# Mutating an antibody Fv against a FeoA-like protein

The target is the ferrous iron transporter FeoA-like domain-containing protein from Eubacteriales.

Target sequence: MSLSDLQIGQSGVIQSISGNEKLAKRLLALGCLEGTEVKLKARSPFKDPLIITFRGFDLAIRKNDAKNIILA

Starting Fv, numbered sequentially along each chain: VH: QVQLVQSGAEVKKPGASVKVSCKASGYTFTNHFMHWVRQAPGQGLEWMGYILPSSGKTKYHQNFKDRVTMTRDTSISTAYMELSRLRSDDTAVYYCARRDYLLGLNKGFGYWGQGTTVTVSS VL: DIVMSQSPSSLSASVGDRVTITCKSSQSLSPDSSDEPLLAWYQQKPGKSPKLLIYWASKLESGVPDRFSGSGSGTDFTLTISSLQPEDFATYYCQQFLRGITFGQGTKLEIK

In silico complex, binder last:
Amino acid sequence: MSLSDLQIGQSGVIQSISGNEKLAKRLLALGCLEGTEVKLKARSPFKDPLIITFRGFDLAIRKNDAKNIILA
Amino acid sequence: QVQLVQSGAEVKKPGASVKVSCKASGYTFTNHFMHWVRQAPGQGLEWMGYILPSSGKTKYHQNFKDRVTMTRDTSISTAYMELSRLRSDDTAVYYCARRDYLLGLNKGFGYWGQGTTVTVSS
Amino acid sequence: DIVMSQSPSSLSASVGDRVTITCKSSQSLSPDSSDEPLLAWYQQKPGKSPKLLIYWASKLESGVPDRFSGSGSGTDFTLTISSLQPEDFATYYCQQFLRGITFGQGTKLEIK
Repeated sequence: MSLSDLQIGQSGVIQSISGNEKLAKRLLALGCLEGTEVKLKARSPFKDPLIITFRGFDLAIRKNDAKNIILA
Repeated sequence: QVQLVQSGAEVKKPGASVKVSCKASGYTFTNHFMHWVRQAPGQGLEWMGYILPSSGKTKYHQNFKDRVTMTRDTSISTAYMELSRLRSDDTAVYYCARRDYLLGLNKGFGYWGQGTTVTVSS
Repeated sequence: DIVMSQSPSSLSASVGDRVTITCKSSQSLSPDSSDEPLLAWYQQKPGKSPKLLIYWASKLESGVPDRFSGSGSGTDFTLTISSLQPEDFATYYCQQFLRGITFGQGTKLEIK
């Protein structure tokens, strides 16, 4: 199950982050790592981008990048 | 430097249980999943599951789901794997392992315990 | 589960030989066509825990000699040792970490 599989309002715990180096660096800088709980706040009708929230931060993530953020 | 130090070898009879410990040092224990991997004699590596020490959340491979319990004690930075109803084919070396990362990206298992030999014989 | 198949299961070689070990996955290990493959190689000597050699199919882990190299994309991957040294006789495992964790069955490299 990946971040892209969440329904709006559903939460998950990050198990691993792979793929997009730029996104991984942003997440690292925000302290969003394995073990962080995230919630899907919004997504477009065409599923791109996804808006997640964690510890009071909102972040837009492309669907293809979200597929590589695996949830525990 | 990250270290994972496991408990000593165990000899068990079929039907018993074994609990292996893995003491972590050199990093914040609660910030990383702890994985368990086993290796039967002359065989390959088999992933068993993980625990997130901060919450105690676990995931088990289907082959072990009914017999394995993973726990932790965050006060001593120690993870545990308990396997019940042991059979002779559970004879293996059991490893704890932690992922490594490069700039937030998963690199695979960079850190391994030394292994705990569990022998199950009648 | 993503199935990982290694070949050969074992081989014998002499010091100084060039050897190649292959690993095939049941599905592509690249998260995006431009992303590094999520494949690692491990070395394991008898009585020791596995040691990470190569990550993302081709990147050498720190401290690994440059006679080790990895290549491949999609579903087909290789580990190459350009000139075998006595300390290289071990068992080698590939591992995918795209979806869950799956190891290849291993390749035992023995002294001829």

All structures and outcomes here are computed predictions that have not been verified by measurement.

## Heavy-chain G104->Y and L105->Y

Both mutations sit in CDR-H3. Heavy-chain G104 grazes target I17, A24 and L28, while its neighbor L105 lies against target I17, S18, G19, E21 and A24.

Following these mutations, the complex is predicted to be far less stable, so the starting Fv remains the working design. No reliable binding geometry emerges. Two tyrosines may be too bulky here, though neither can be blamed individually.

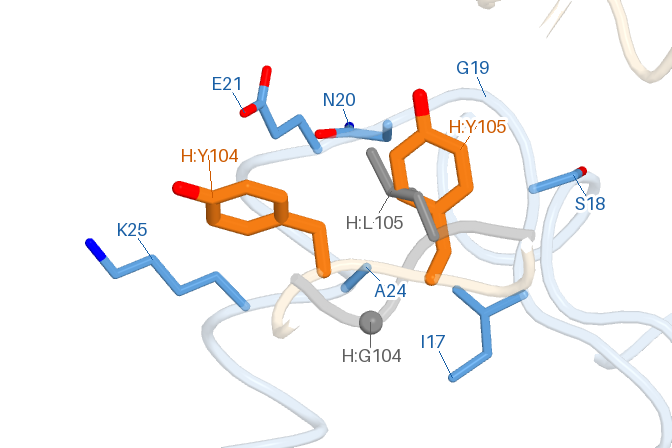
Heavy-chain G104->Y and L105->Y, with old side chains gray, new ones orange, and target I17 through E21, A24 and K25 blue. Each close-up shows one of several predicted models, with close polar atoms joined by dashes; only those that persist from model to model count as bonds in the text.

## Heavy-chain F33->K

In CDR-H1, F33 rests on target I14, Q15, E34 and A72, and its backbone hydrogen-bonds to E34.

The lysine mutant is expected to bind far more loosely than the working design and is dropped. Its placement is uncertain, but a flexible, charged chain is probably a poor substitute for a broad, nonpolar ring.

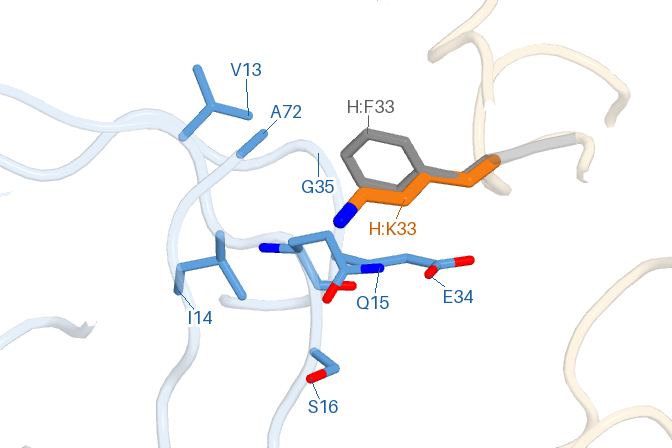
Heavy-chain F33->K, laid onto the earlier design's pose near target I14, Q15, E34 and A72.

## Heavy-chain Y101->K

Y101 in CDR-H3 both leans on target E34 and hydrogen-bonds to it.

The binder bearing lysine is predicted to underperform the working design badly, so tyrosine stays. There are no dependable new contacts to inspect. Offering the glutamate an opposite charge apparently cannot replace a ring that both packs and positions a hydroxyl.

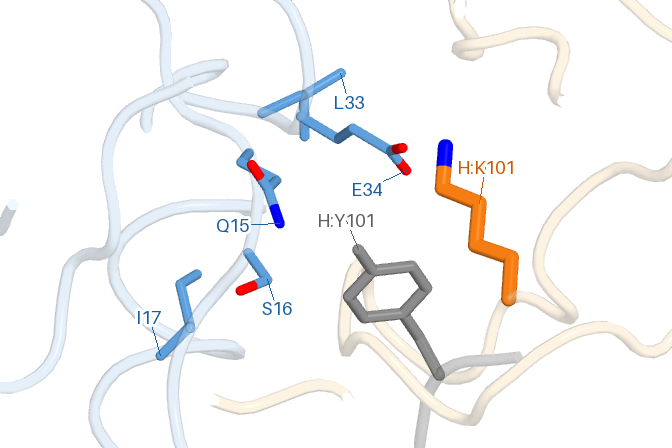
Heavy-chain Y101->K beside target Q15, S16, I17, L33 and E34.

## Heavy-chain H32->R and R99->Y

H32 in CDR-H1 also sits against target E34 and hydrogen-bonds to it. R99 in CDR-H3 hydrogen-bonds to the backbone and side chain of target Q15.

With both mutations applied, predicted binding is greatly reduced, and neither is kept. The Fv has no well-defined position on the target. Disrupted hydrogen bonding is plausible, but this pair cannot show which mutation is responsible.

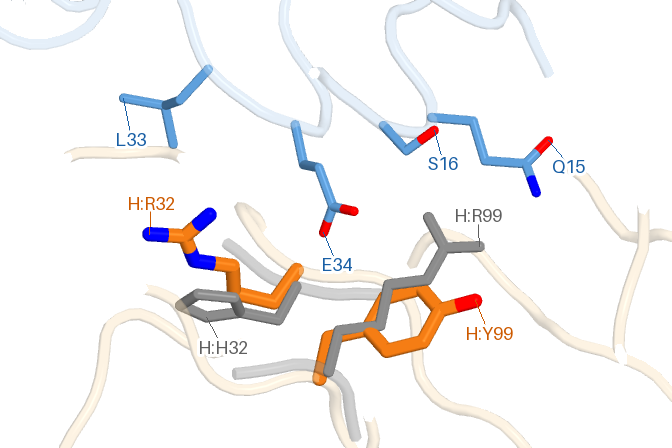
Heavy-chain H32->R and R99->Y with target Q15, S16, L33 and E34.

## Heavy-chain R99->Y

This mutant replaces only the arginine that bonds to target Q15.

Following R99->Y, the modelled complex is far less stable, and the mutation is discarded. No convincing arrangement appears, even with heavy-chain H32 intact. Tyrosine likely cannot mimic arginine's flexible reach and multiple hydrogen-bond donors.

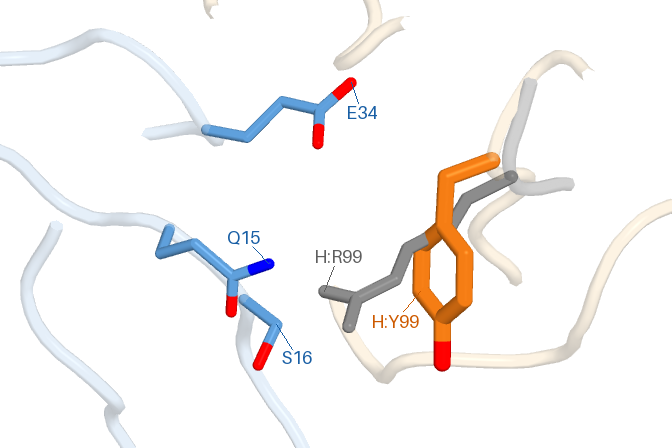
Heavy-chain R99->Y, superimposed on the earlier design's pose beside target Q15, S16 and E34.

## Heavy-chain H32->Y

Here the histidine bonded to target E34 becomes a larger aromatic residue.

Predicted binding is looser than for the working design, which keeps its histidine. The new contacts are unclear. My guess is that tyrosine retains some ring packing but puts its donor in a less useful place.

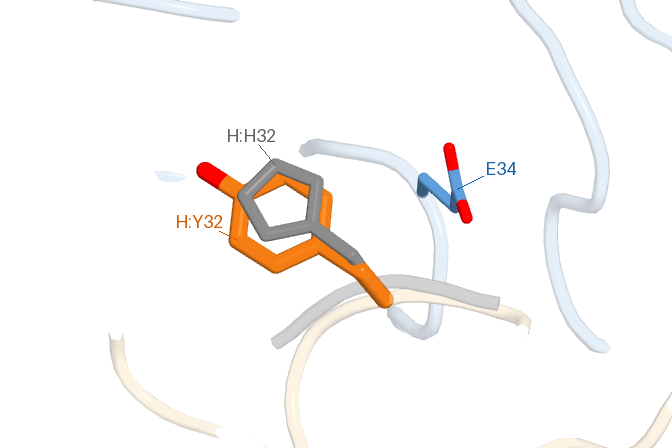
Heavy-chain H32->Y next to target E34.

## Light-chain P31->L

Over in CDR-L1, P31 rests against N68 in a target helix.

The binder bearing leucine is predicted to outperform the working design and takes its place. Light-chain L31 reaches target S18 as well as N68. Light-chain S33 gains a hydrogen bond to target N68, light-chain S34 meets target G19, and heavy-chain R99 forms a salt bridge with target E34. Leucine's reach may help, as may releasing the loop from proline's backbone constraint.

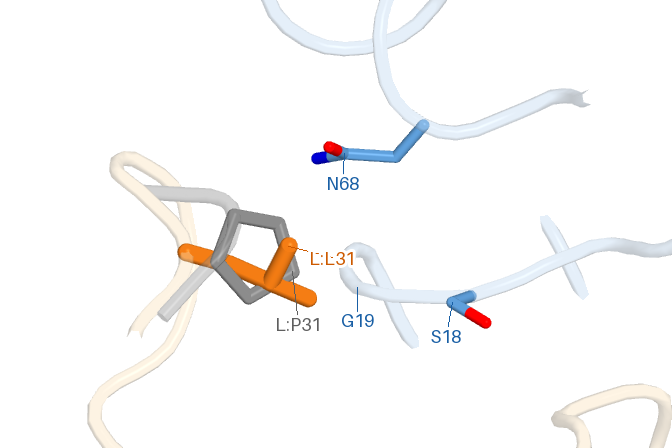
Light-chain P31->L among target S18, G19 and N68.

## Heavy-chain R99->T

Heavy-chain R99 now links target Q15 and E34. Threonine is polar too, but short and neutral.

With R99->T applied, binding is expected to fall sharply, so arginine stays. The mutant cannot be placed reliably. Threonine presumably falls short of target Q15, and it has no charge for the salt bridge.

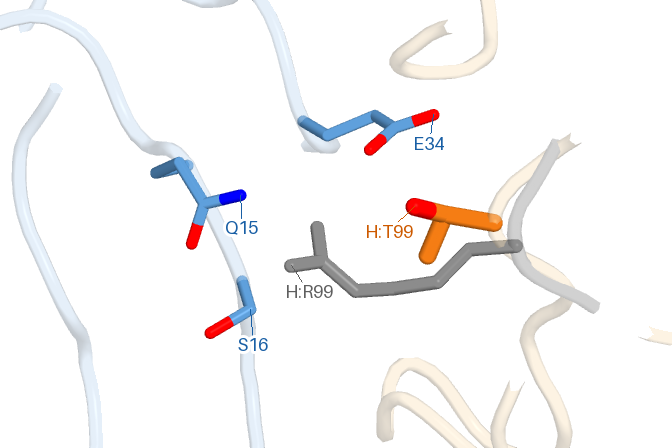
Heavy-chain R99->T, laid onto the earlier design's pose with target Q15, S16 and E34.

## Heavy-chain Y101->N and light-chain L38->I

Heavy-chain Y101 supplies packing and a hydrogen bond at target E34, while L38 in CDR-L1 contacts target S18.

Following these mutations, the computed complex is far less stable, and both are set aside. Its geometry is unresolved. Losing the ring looks more drastic than rearranging leucine's branching, but the pair does not separate those effects.

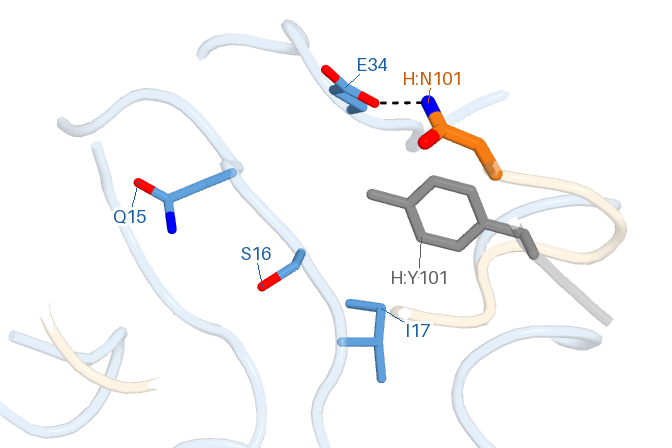
Heavy-chain Y101->N near target Q15, S16, I17 and E34.

## Light-chain D32->Y

D32 in CDR-L1 only brushes target N64.

The tyrosine mutant is predicted to bind more tightly and becomes the working design. Light-chain Y32 lies against target N64 and K67, and its backbone hydrogen-bonds to target N68, while light-chain S33 loses its own bond to that residue. Heavy-chain N106 picks up contact with target S16. The ring probably covers helical surface that aspartate can hardly reach.

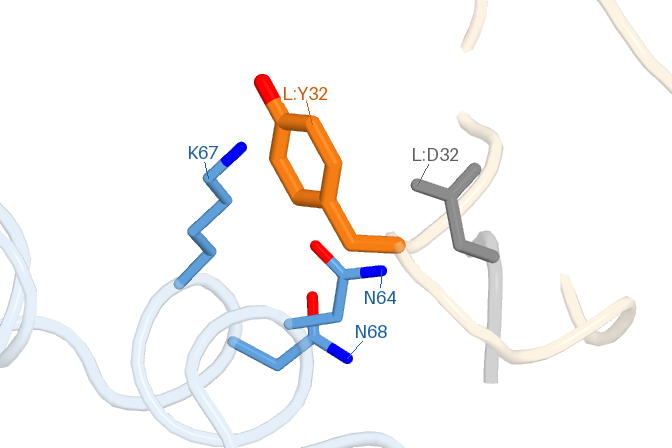
Light-chain D32->Y alongside target N64, K67 and N68.

## Heavy-chain S54->K

S54 in CDR-H2 has no consistent contact with the target.

The binder bearing lysine is predicted to perform about like the working design, so the mutation is not carried forward. The new side chain merely skims target G35, suggesting that it stays mostly in solvent.

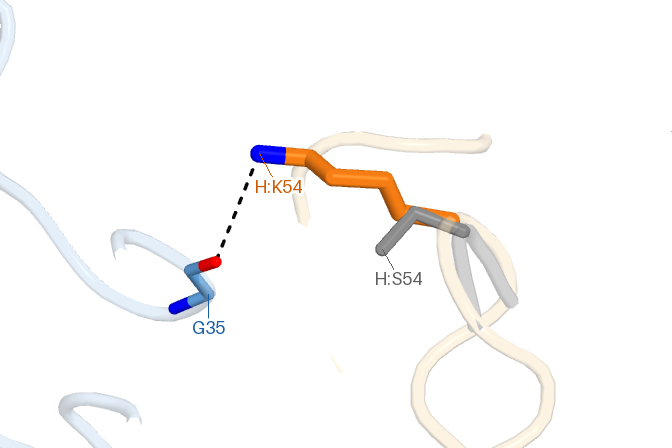
Heavy-chain S54->K near target G35.

## Heavy-chain Y101->N

This time the tyrosine against target E34 changes alone, leaving light-chain L38 in place.

With Y101->N applied, modelled binding is greatly reduced, and the working design stands. This mutation thus suffices for a large predicted loss, while the effect of light-chain L38->I remains unknown. No trustworthy structure results, but asparagine, like lysine, probably cannot reproduce tyrosine's combination of packing and hydrogen bonding.

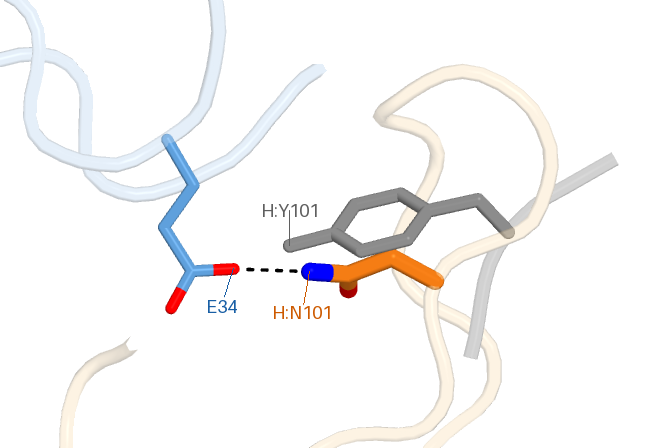
Heavy-chain Y101->N beside target E34.

## Light-chain L31->D and E36->K

Within CDR-L1, L31 contacts target S18 and N68, whereas E36 has no lasting target partner.

Following these mutations, the complex is predicted to be more stable, and both enter the working design. Light-chain D31 meets target G19 and N68, and light-chain K36 also reaches G19. Light-chain S33 settles against target N64 and D65 and regains its hydrogen bond to N68. Packing is lost between heavy-chain N106 and target S16, and between light-chain S34 and target G19. Redistributing the charges may seat the loop better, but neither mutation can take the credit alone.

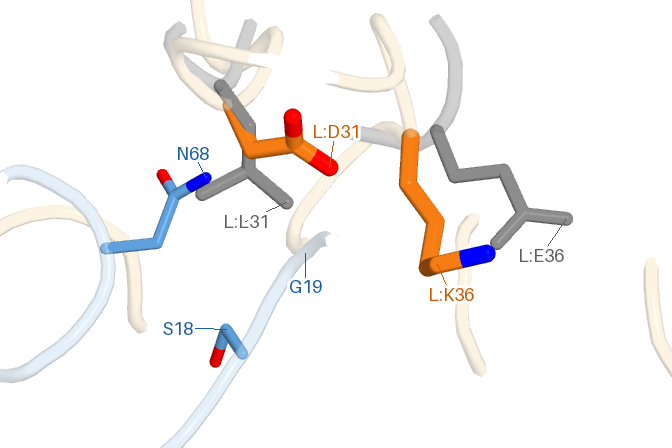
Light-chain L31->D and E36->K with target S18, G19 and N68.

## Light-chain Y32->D

This mutation restores the original aspartate. Light-chain Y32 currently rests on target K67 and N68, with a backbone hydrogen bond to the latter.

The mutant is expected to bind more loosely than the working design, so tyrosine is retained. Aspartate makes only glancing contact with target N64. Target G19 gains packing from light-chain S34 but loses it from heavy-chain L105 and light-chain D31, and light-chain S33 leaves target N64. The ring therefore seems to help position other residues too.

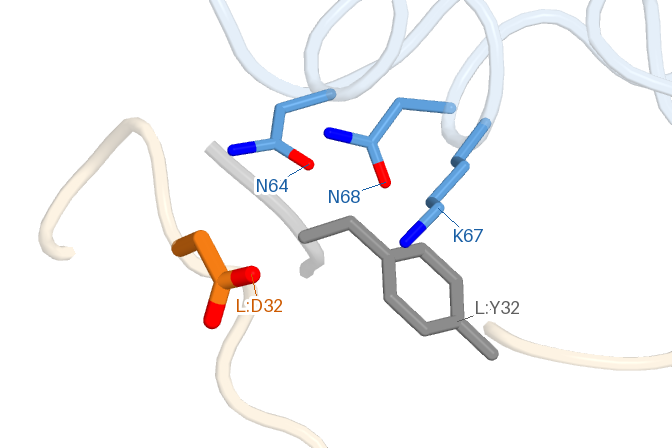
Light-chain Y32->D alongside target N64, K67 and N68.

## Heavy-chain H32->Q

Heavy-chain H32 holds target E34 through packing and a hydrogen bond. Glutamine can also donate hydrogen bonds but has no ring.

The binder bearing glutamine is predicted to underperform the working design by a wide margin and is dropped. Heavy-chain Q32 scarcely reaches target E34. Together with the tyrosine result, this suggests that the site favors histidine's compact ring and precisely placed donor.

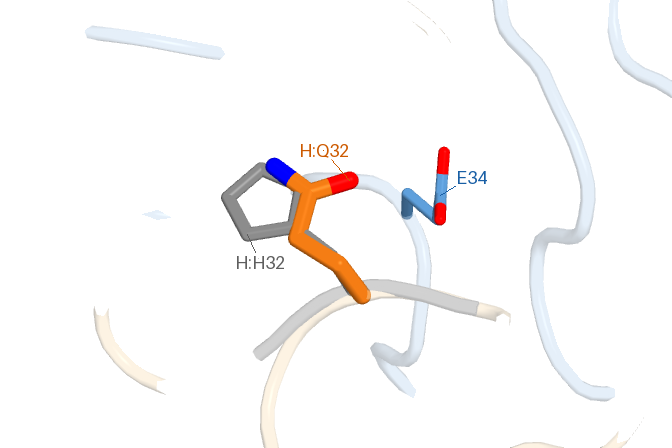
Heavy-chain H32->Q next to target E34.

## What the target wants from a binder

The best design overall carries light-chain P31->D, D32->Y and E36->K, with the heavy chain unchanged. Its predicted binding is far better than that of the starting Fv.

Final sequence: VH: QVQLVQSGAEVKKPGASVKVSCKASGYTFTNHFMHWVRQAPGQGLEWMGYILPSSGKTKYHQNFKDRVTMTRDTSISTAYMELSRLRSDDTAVYYCARRDYLLGLNKGFGYWGQGTTVTVSS VL: DIVMSQSPSSLSASVGDRVTITCKSSQSLSDYSSDKPLLAWYQQKPGKSPKLLIYWASKLESGVPDRFSGSGSGTDFTLTISSLQPEDFATYYCQQFLRGITFGQGTKLEIK

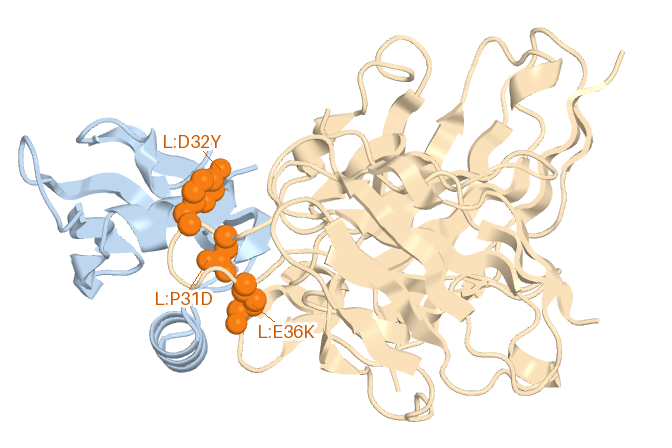
The whole final complex, with the target pale blue, the binder pale orange, and side chains that differ from the start as orange spheres.

Around target Q15 and E34, the predictions favor a specific heavy-chain set: histidine at 32, a nonpolar ring at 33, arginine at 99 for hydrogen bonds and a salt bridge, and tyrosine at 101. Nearby, heavy-chain L105 covers target S18, G19, E21 and A24, and heavy-chain N106 pairs backbone to backbone with target I17.

The light chain offers more room for change. The predictions favor a large aromatic side chain at light-chain 32, against target K67 and N68, and light-chain D31 together with K36 near target G19. In this setting, light-chain S33 hydrogen-bonds to target D65 and N68, and light-chain S34 to the backbone of target G19.

They argue against putting tyrosines at both heavy-chain 104 and 105, replacing heavy-chain R99 with tyrosine or threonine, or trading the rings around target E34 for lysines or amides simply because the charge or polarity looks complementary.